# Tuning a nanobody against a GNAT family N-acetyltransferase

The target, a GNAT family N-acetyltransferase: MTLDAPLPLKEQHRFSDFDCGETSLNEWLNKRAKSNQISGASRTYVVCDNGKVVAFYSLASGGVTSLSCSGNIKRNMPNPIPVVFLARLAVANSHKRRGIGRALVRDAVIRVVAAAETIGIRAFVIHAIDSHAKEFYQSLGFESSPLDPLMLMATLTSLRLNLVEKI

The starting nanobody, numbered sequentially along its chain: QVQLVESGGGLVQAGGSLRLSCAASGIIAFLLEMGWYRQAPGKERELVAGIELLSGSTYYADSVKGRFTISRDNAKNTVYLQMNSLKPEDTAVYYCAATRIMYGGPRYWGQGTQVTVSS

Structure prediction before any mutation:
Amino acid sequence: MTLDAPLPLKEQHRFSDFDCGETSLNEWLNKRAKSNQISGASRTYVVCDNGKVVAFYSLASGGVTSLSCSGNIKRNMPNPIPVVFLARLAVANSHKRRGIGRALVRDAVIRVVAAAETIGIRAFVIHAIDSHAKEFYQSLGFESSPLDPLMLMATLTSLRLNLVEKI
Amino acid sequence: QVQLVESGGGLVQAGGSLRLSCAASGIIAFLLEMGWYRQAPGKERELVAGIELLSGSTYYADSVKGRFTISRDNAKNTVYLQMNSLKPEDTAVYYCAATRIMYGGPRYWGQGTQVTVSS
Repeated sequence: MTLDAPLPLKEQHRFSDFDCGETSLNEWLNKRAKSNQISGASRTYVVCDNGKVVAFYSLASGGVTSLSCSGNIKRNMPNPIPVVFLARLAVANSHKRRGIGRALVRDAVIRVVAAAETIGIRAFVIHAIDSHAKEFYQSLGFESSPLDPLMLMATLTSLRLNLVEKI
Repeated sequence: QVQLVESGGGLVQAGGSLRLSCAASGIIAFLLEMGWYRQAPGKERELVAGIELLSGSTYYADSVKGRFTISRDNAKNTVYLQMNSLKPEDTAVYYCAATRIMYGGPRYWGQGTQVTVSS
């Protein structure tokens, strides 16, 4: 069984039985993700196993106040600071502990770095659910926000540097 | 730490209107959505309306489409629920709710405000 690389969510993707163990994320995928994709409210990317969605993440653009940021992120930038959020990420219970969540974060970093070649993005913002997730994100160059230790941010420069070192 | 403060509930005759307000404060930079849920006696809490804070896109429960409108004032970090053509079945406690990044649904809740529609 071979998993496909993450692809933009499309109409043909099957996800009605998706279950990551978090009801709100299951319901968001089933009820909201397609309409958000159409409206541009967020961009959702999916991993499929035999045509069935087994993992997803969503990106959304926005801004954060300078009070939310470390000095290296906010230096010489407007307020609010232009960022991309990893808005949502989930892996189906059937596919957990196979490194898919970490692979999704890496895929998201690659997409955001690529997008920053075209539009103004200062930083990528992610939320760690626990200390293990936090440690992983820190290894990619993310640093805690002064206001919330589980809210992590990385500059595009830091992300590009980490990406080159791991190729 | 996010605080949600509702206002605008009360008693109203069927066919009447009310406007609910919810002001968000605290660490709000990481919120994705705000919206309204309601819970009638003996029923489960249900979605009424929501708004995506980053895009402005709105969504509604089928039972309120065409009668209720959610809107926001970004300068005040406040969302509103305009409730028109109210019916007795709209009677419930209405809760403001907010979703932060990495969550699919509400993480923070207001205290709730009673809306009572008399026939």

Nothing here was measured; all structures and outcomes are computed predictions.

## CDR3, CDR1 and the target's strands

M102G made predicted binding much stronger and set the new baseline. In the binder's CDR3, M102 had rested against target L86, R88, L89 and H127. Glycine gave up that packing but kept the backbone hydrogen bond to target A87, while binder Y103 settled against target H127. This suggests that a close backbone fit along the strand mattered more than methionine's bulk.

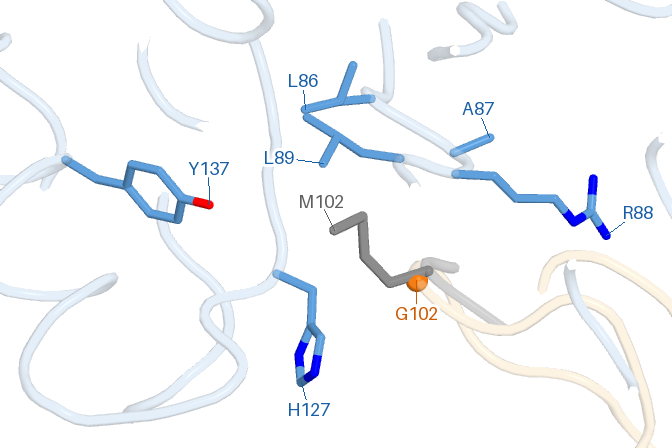
M102G near target A87, R88 and H127, with the old side chain gray, the new residue orange and the target blue. Here and below, any dashes link polar atoms that lie close in one sampled model; the text follows the consensus of the predictions, so the two can differ.

For this binder, F30I hindered predicted binding and was dropped. The CDR1 phenylalanine had touched target V125, S145 and M151, of which isoleucine reached only M151. Despite some gains elsewhere, binder I101 also lost target A87 and M151. A short, branched side chain probably covered this largely hydrophobic patch less well than a ring.

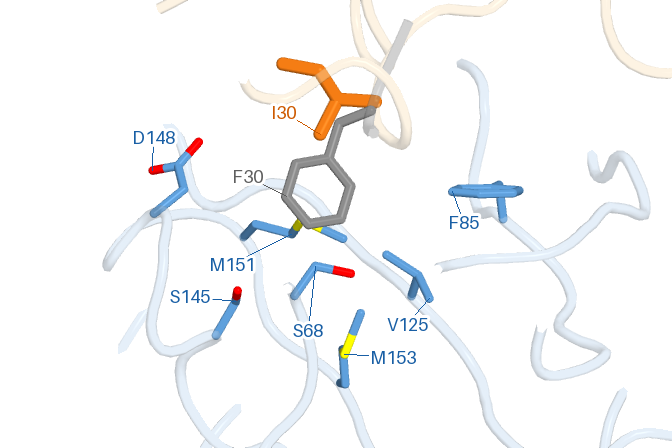
F30I beside target V125, S145 and M151.

The Y103P+P106I+R107E mutant was predicted to bind more strongly and became the baseline. Binder Y103 had made a backbone hydrogen bond to target R88, whereas proline nestled against target L89, H127 and I129. Binder positions 106 and 107 had lacked steady partners; now isoleucine met target S24 and glutamate grazed H127. In CDR2, E52 switched its salt bridge from target R32 to R88 and hydrogen-bonded to W28. The added packing may have helped, but no single mutation can take the credit.

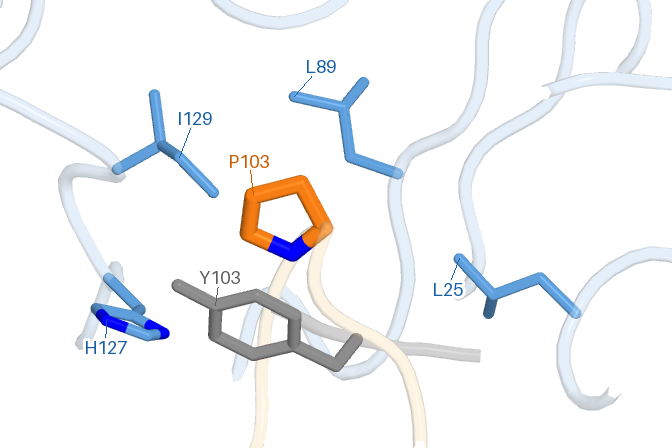
Y103P near target L89, H127 and I129, with the old binder laid onto the new pose.

## Around target R32 and R88

L32D+Y59V+R100T made modelled binding much weaker and was discarded. The mutant had no reliable placement on the target. In the baseline, binder L32 lay against target A87 and R88, binder Y59 hydrogen-bonded to target R32, and binder R100 formed a salt bridge with target D148. Burying a charge or losing those polar links could each have been costly.

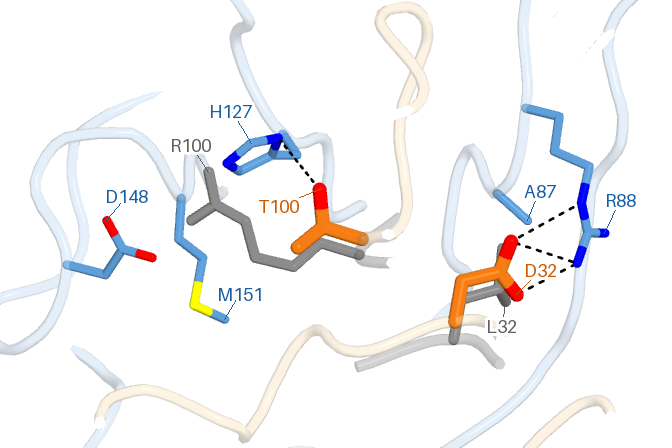
L32D and R100T with target A87, R88 and D148.

L32Y alone severely hindered predicted binding, again leaving no dependable pose, so leucine stayed. Its spot against target A87 and R88 may have been too tight for tyrosine's larger, polar-tipped ring.

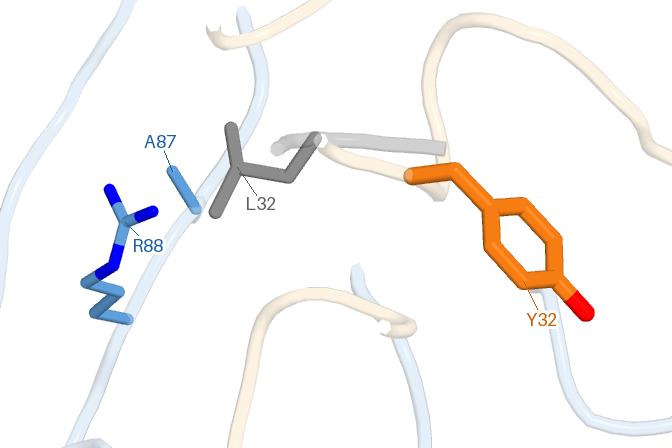
L32Y next to target A87 and R88.

The I27L+E33M+S55G mutant was expected to bind far less strongly and was set aside, its pose uncertain. Binder I27 and S55 had touched target L147 and A41, respectively, while binder E33 had formed salt bridges with target R32 and R88. Removing a negative charge beside those arginines is a plausible cause, though it was not tested alone.

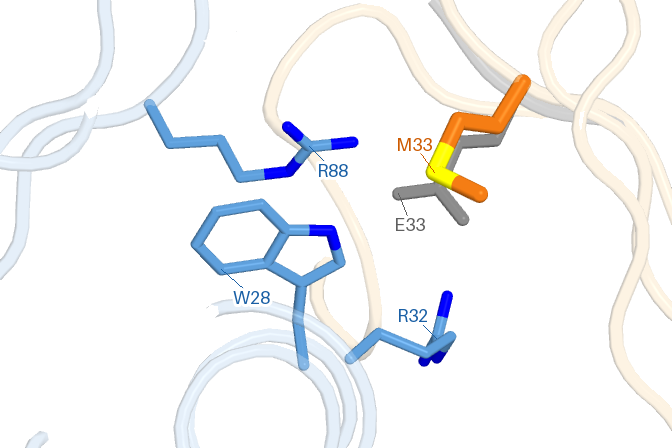
E33M near target W28, R32 and R88, with the mutant laid onto the earlier pose.

## The patch around target M151

F30N weakened predicted binding and was not kept. Where the binder's ring had spanned target V125, S145, M151 and M153, asparagine touched only M151. Binder R100 and I101 also lost contact with that methionine. A small polar amide seemed a poor match for so greasy a surface.

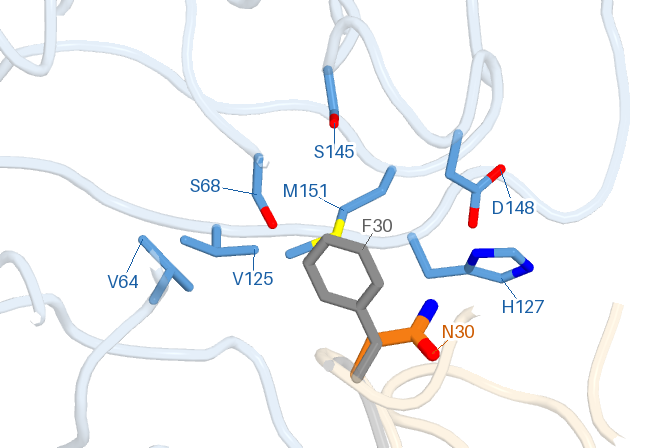
F30N beside target V125, S145 and M151.

For this binder, F30Y+G102N+G105S greatly hindered computed binding, leaving the baseline unchanged. Tyrosine still covered target V125, M151 and M153. Asparagine kept the backbone bond to target A87 and added hydrogen bonds to H127, while serine pressed against target E22 and L25 in place of glycine's glancing contacts. Binder I101, however, lost its packing with target V125 and its backbone bond to H127. The contacts alone do not explain so large a drop; replacing the glycines may have strained CDR3.

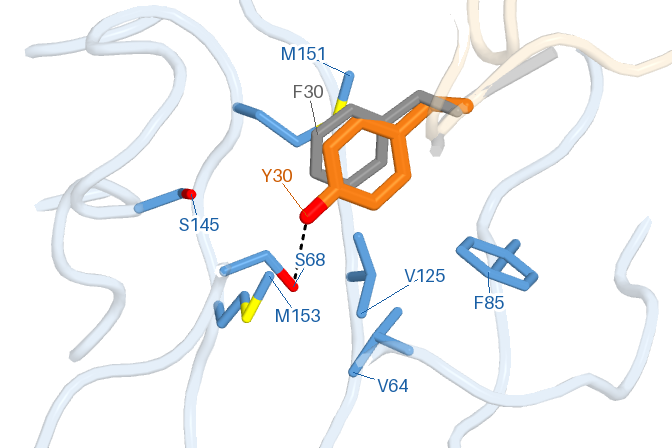
F30Y among target F85, V125, M151 and M153.

## CDR3 between target I129 and E22

The R100K+P103I+G104R mutant was predicted to bind much less strongly and was dropped. Lysine preserved the salt bridge to target D148, and the new arginine reached target I129. Isoleucine kept proline's contact with target L89 but not those with H127 and I129, and binder I101 and I106 lost contacts too. Proline's rigid ring may have been shaping the loop.

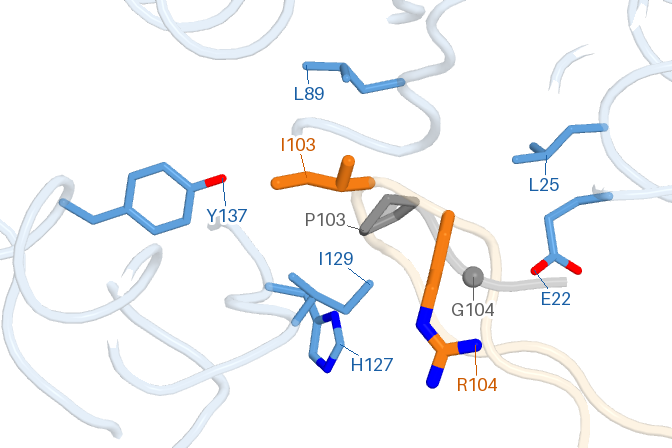
P103I and G104R near target L89, H127 and I129.

G104R alone made predicted binding stronger and joined the baseline. Glycine had only brushed target L25, whereas arginine lay against target I129 and hydrogen-bonded to its backbone, a role suited to a long side chain with a polar tip. Binder G102 and I106 also gained backbone hydrogen bonds to target L89 and S24, respectively. The previous mutant's loss therefore likely came from R100K, P103I or the combination of changes.

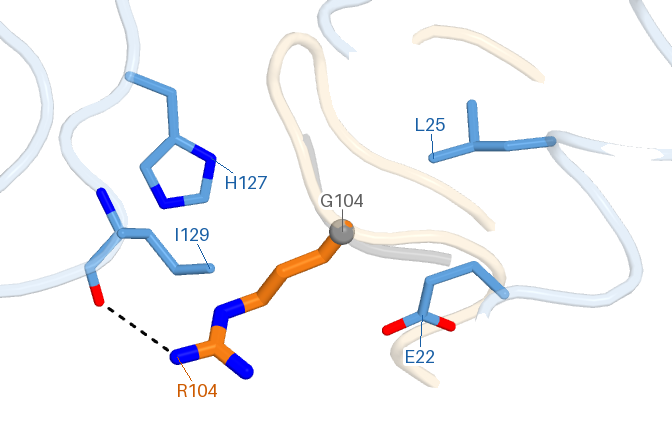
G104R with target L25, H127 and I129.

G105H sharply hindered modelled binding and was rejected, with no trustworthy pose to inspect. Binder G105 had made a backbone hydrogen bond to target E22. Histidine may have been too bulky there, or less able to adopt the bend that glycine allowed.

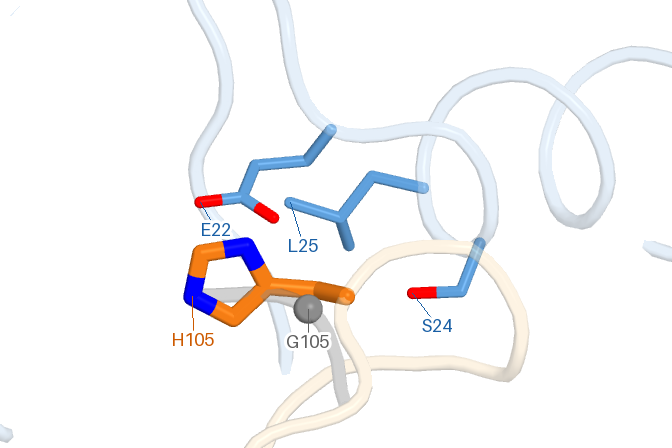
G105H near target E22, S24 and L25, with the mutant laid onto the earlier pose.

## Across the target's helices and strands

The E52G+S55G+R104T mutant was expected to bind far more weakly and was discarded. Binder E52 had bonded to target W28, N36 and R88, and binder S55 had touched target A41; neither glycine held a steady contact. Threonine lost arginine's grip on target I129 and merely skimmed L25 and H127. New links from binder E33 to target R32 and binder S57 to target N36 apparently could not compensate.

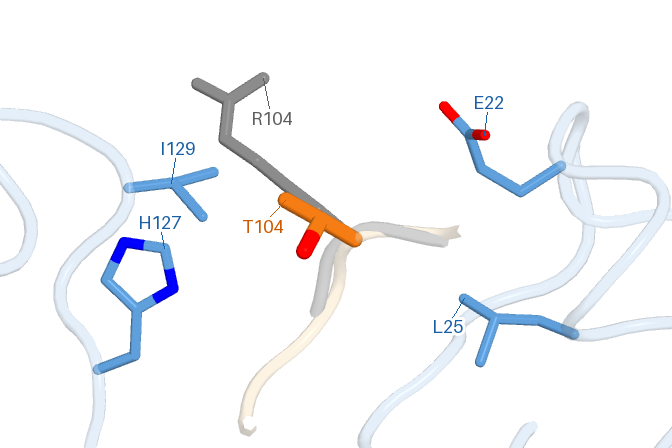
R104T near target L25, H127 and I129.

F30I+G102A+E107G made predicted binding much weaker, gave no reliable pose and was dropped. Binder F30 had covered the patch around target M151, G102 had paired with the backbone of target A87 and L89, and binder E107 had hardly reached target H127. F30I had already hurt in an earlier baseline, and alanine's methyl group may have crowded the backbone pairing, but their shares cannot be separated.

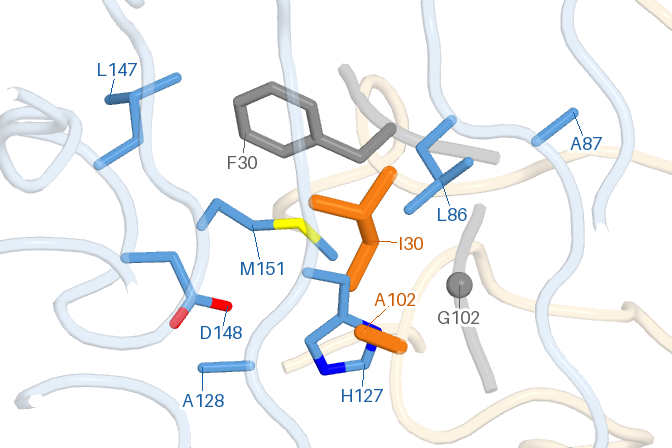
F30I and G102A near target A87, H127 and M151, with the mutant laid onto the earlier pose.

For this binder, F30Y alone was roughly neutral for predicted binding, so phenylalanine stayed. Tyrosine retained the packing against target V125, M151 and M153 and added hydrogen bonds to target S145 and the backbone of S68. Those bonds perhaps only repaid the cost of taking the hydroxyl out of water. The result also pointed to the glycine replacements as the likelier trouble in F30Y+G102N+G105S.

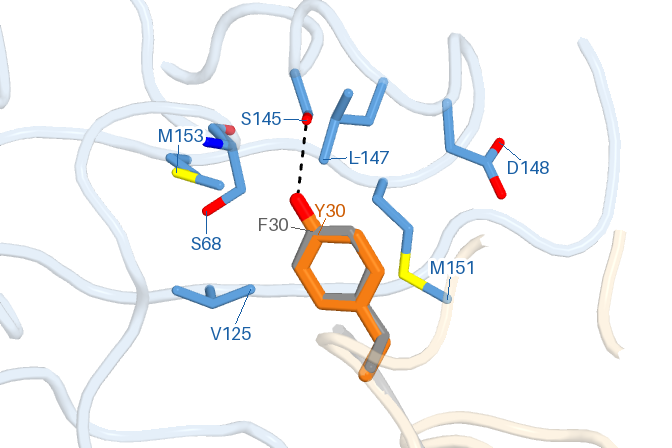
F30Y beside target S68, V125, S145 and M151.

The E52R mutant was predicted to bind far less strongly and was not kept. It could not be placed with confidence. The binder's glutamate had accepted hydrogen bonds from target W28 and N36 and formed a salt bridge with R88, so arginine probably brought both excess bulk and charge repulsion to this positive site.

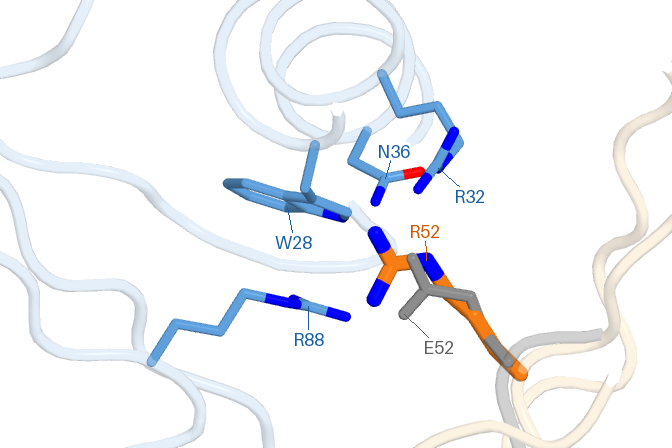
E52R near target W28, R32, N36 and R88, with the mutant laid onto the earlier pose.

## The whole interface

The best design carried M102G+Y103P+G104R+P106I+R107E, all in CDR3. It was predicted to bind far better than the start, with a confidently modelled interface.

Its sequence: QVQLVESGGGLVQAGGSLRLSCAASGIIAFLLEMGWYRQAPGKERELVAGIELLSGSTYYADSVKGRFTISRDNAKNTVYLQMNSLKPEDTAVYYCAATRIGPRGIEYWGQGTQVTVSS

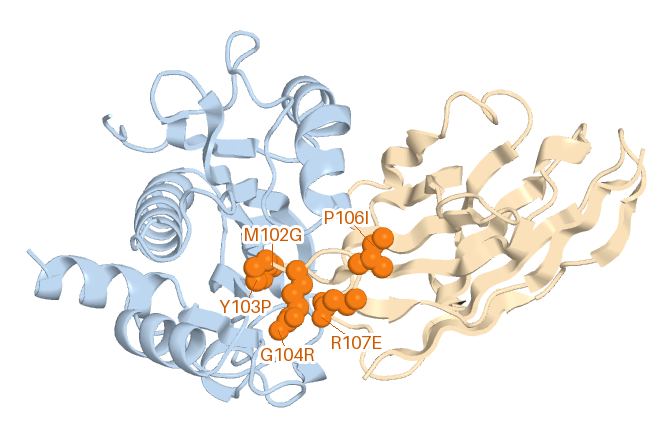
The final complex, with the target pale blue, the binder pale orange and side chains that differ from the start as orange spheres.

The predictions favored a CDR3 lying close along the target's strands, with hydrophobic I101 against target F85, V125 and M151, and G102 pairing with the backbone of target A87 and L89. They favored a long hydrogen-bond donor, arginine, at binder position 104 to reach target I129, and glycine at 105. Binder P103 and I106 added packing and R100 paired with target D148, though these positions were only changed alongside others.

Outside CDR3, the predictions favored an aromatic ring at binder position 30, leucine at 32, and negative charge facing target R88, at 52 and probably 33. They argued against smaller, non-aromatic residues at 30, tyrosine at 32, a positive charge at 52, and bulky side chains at 102 or 105.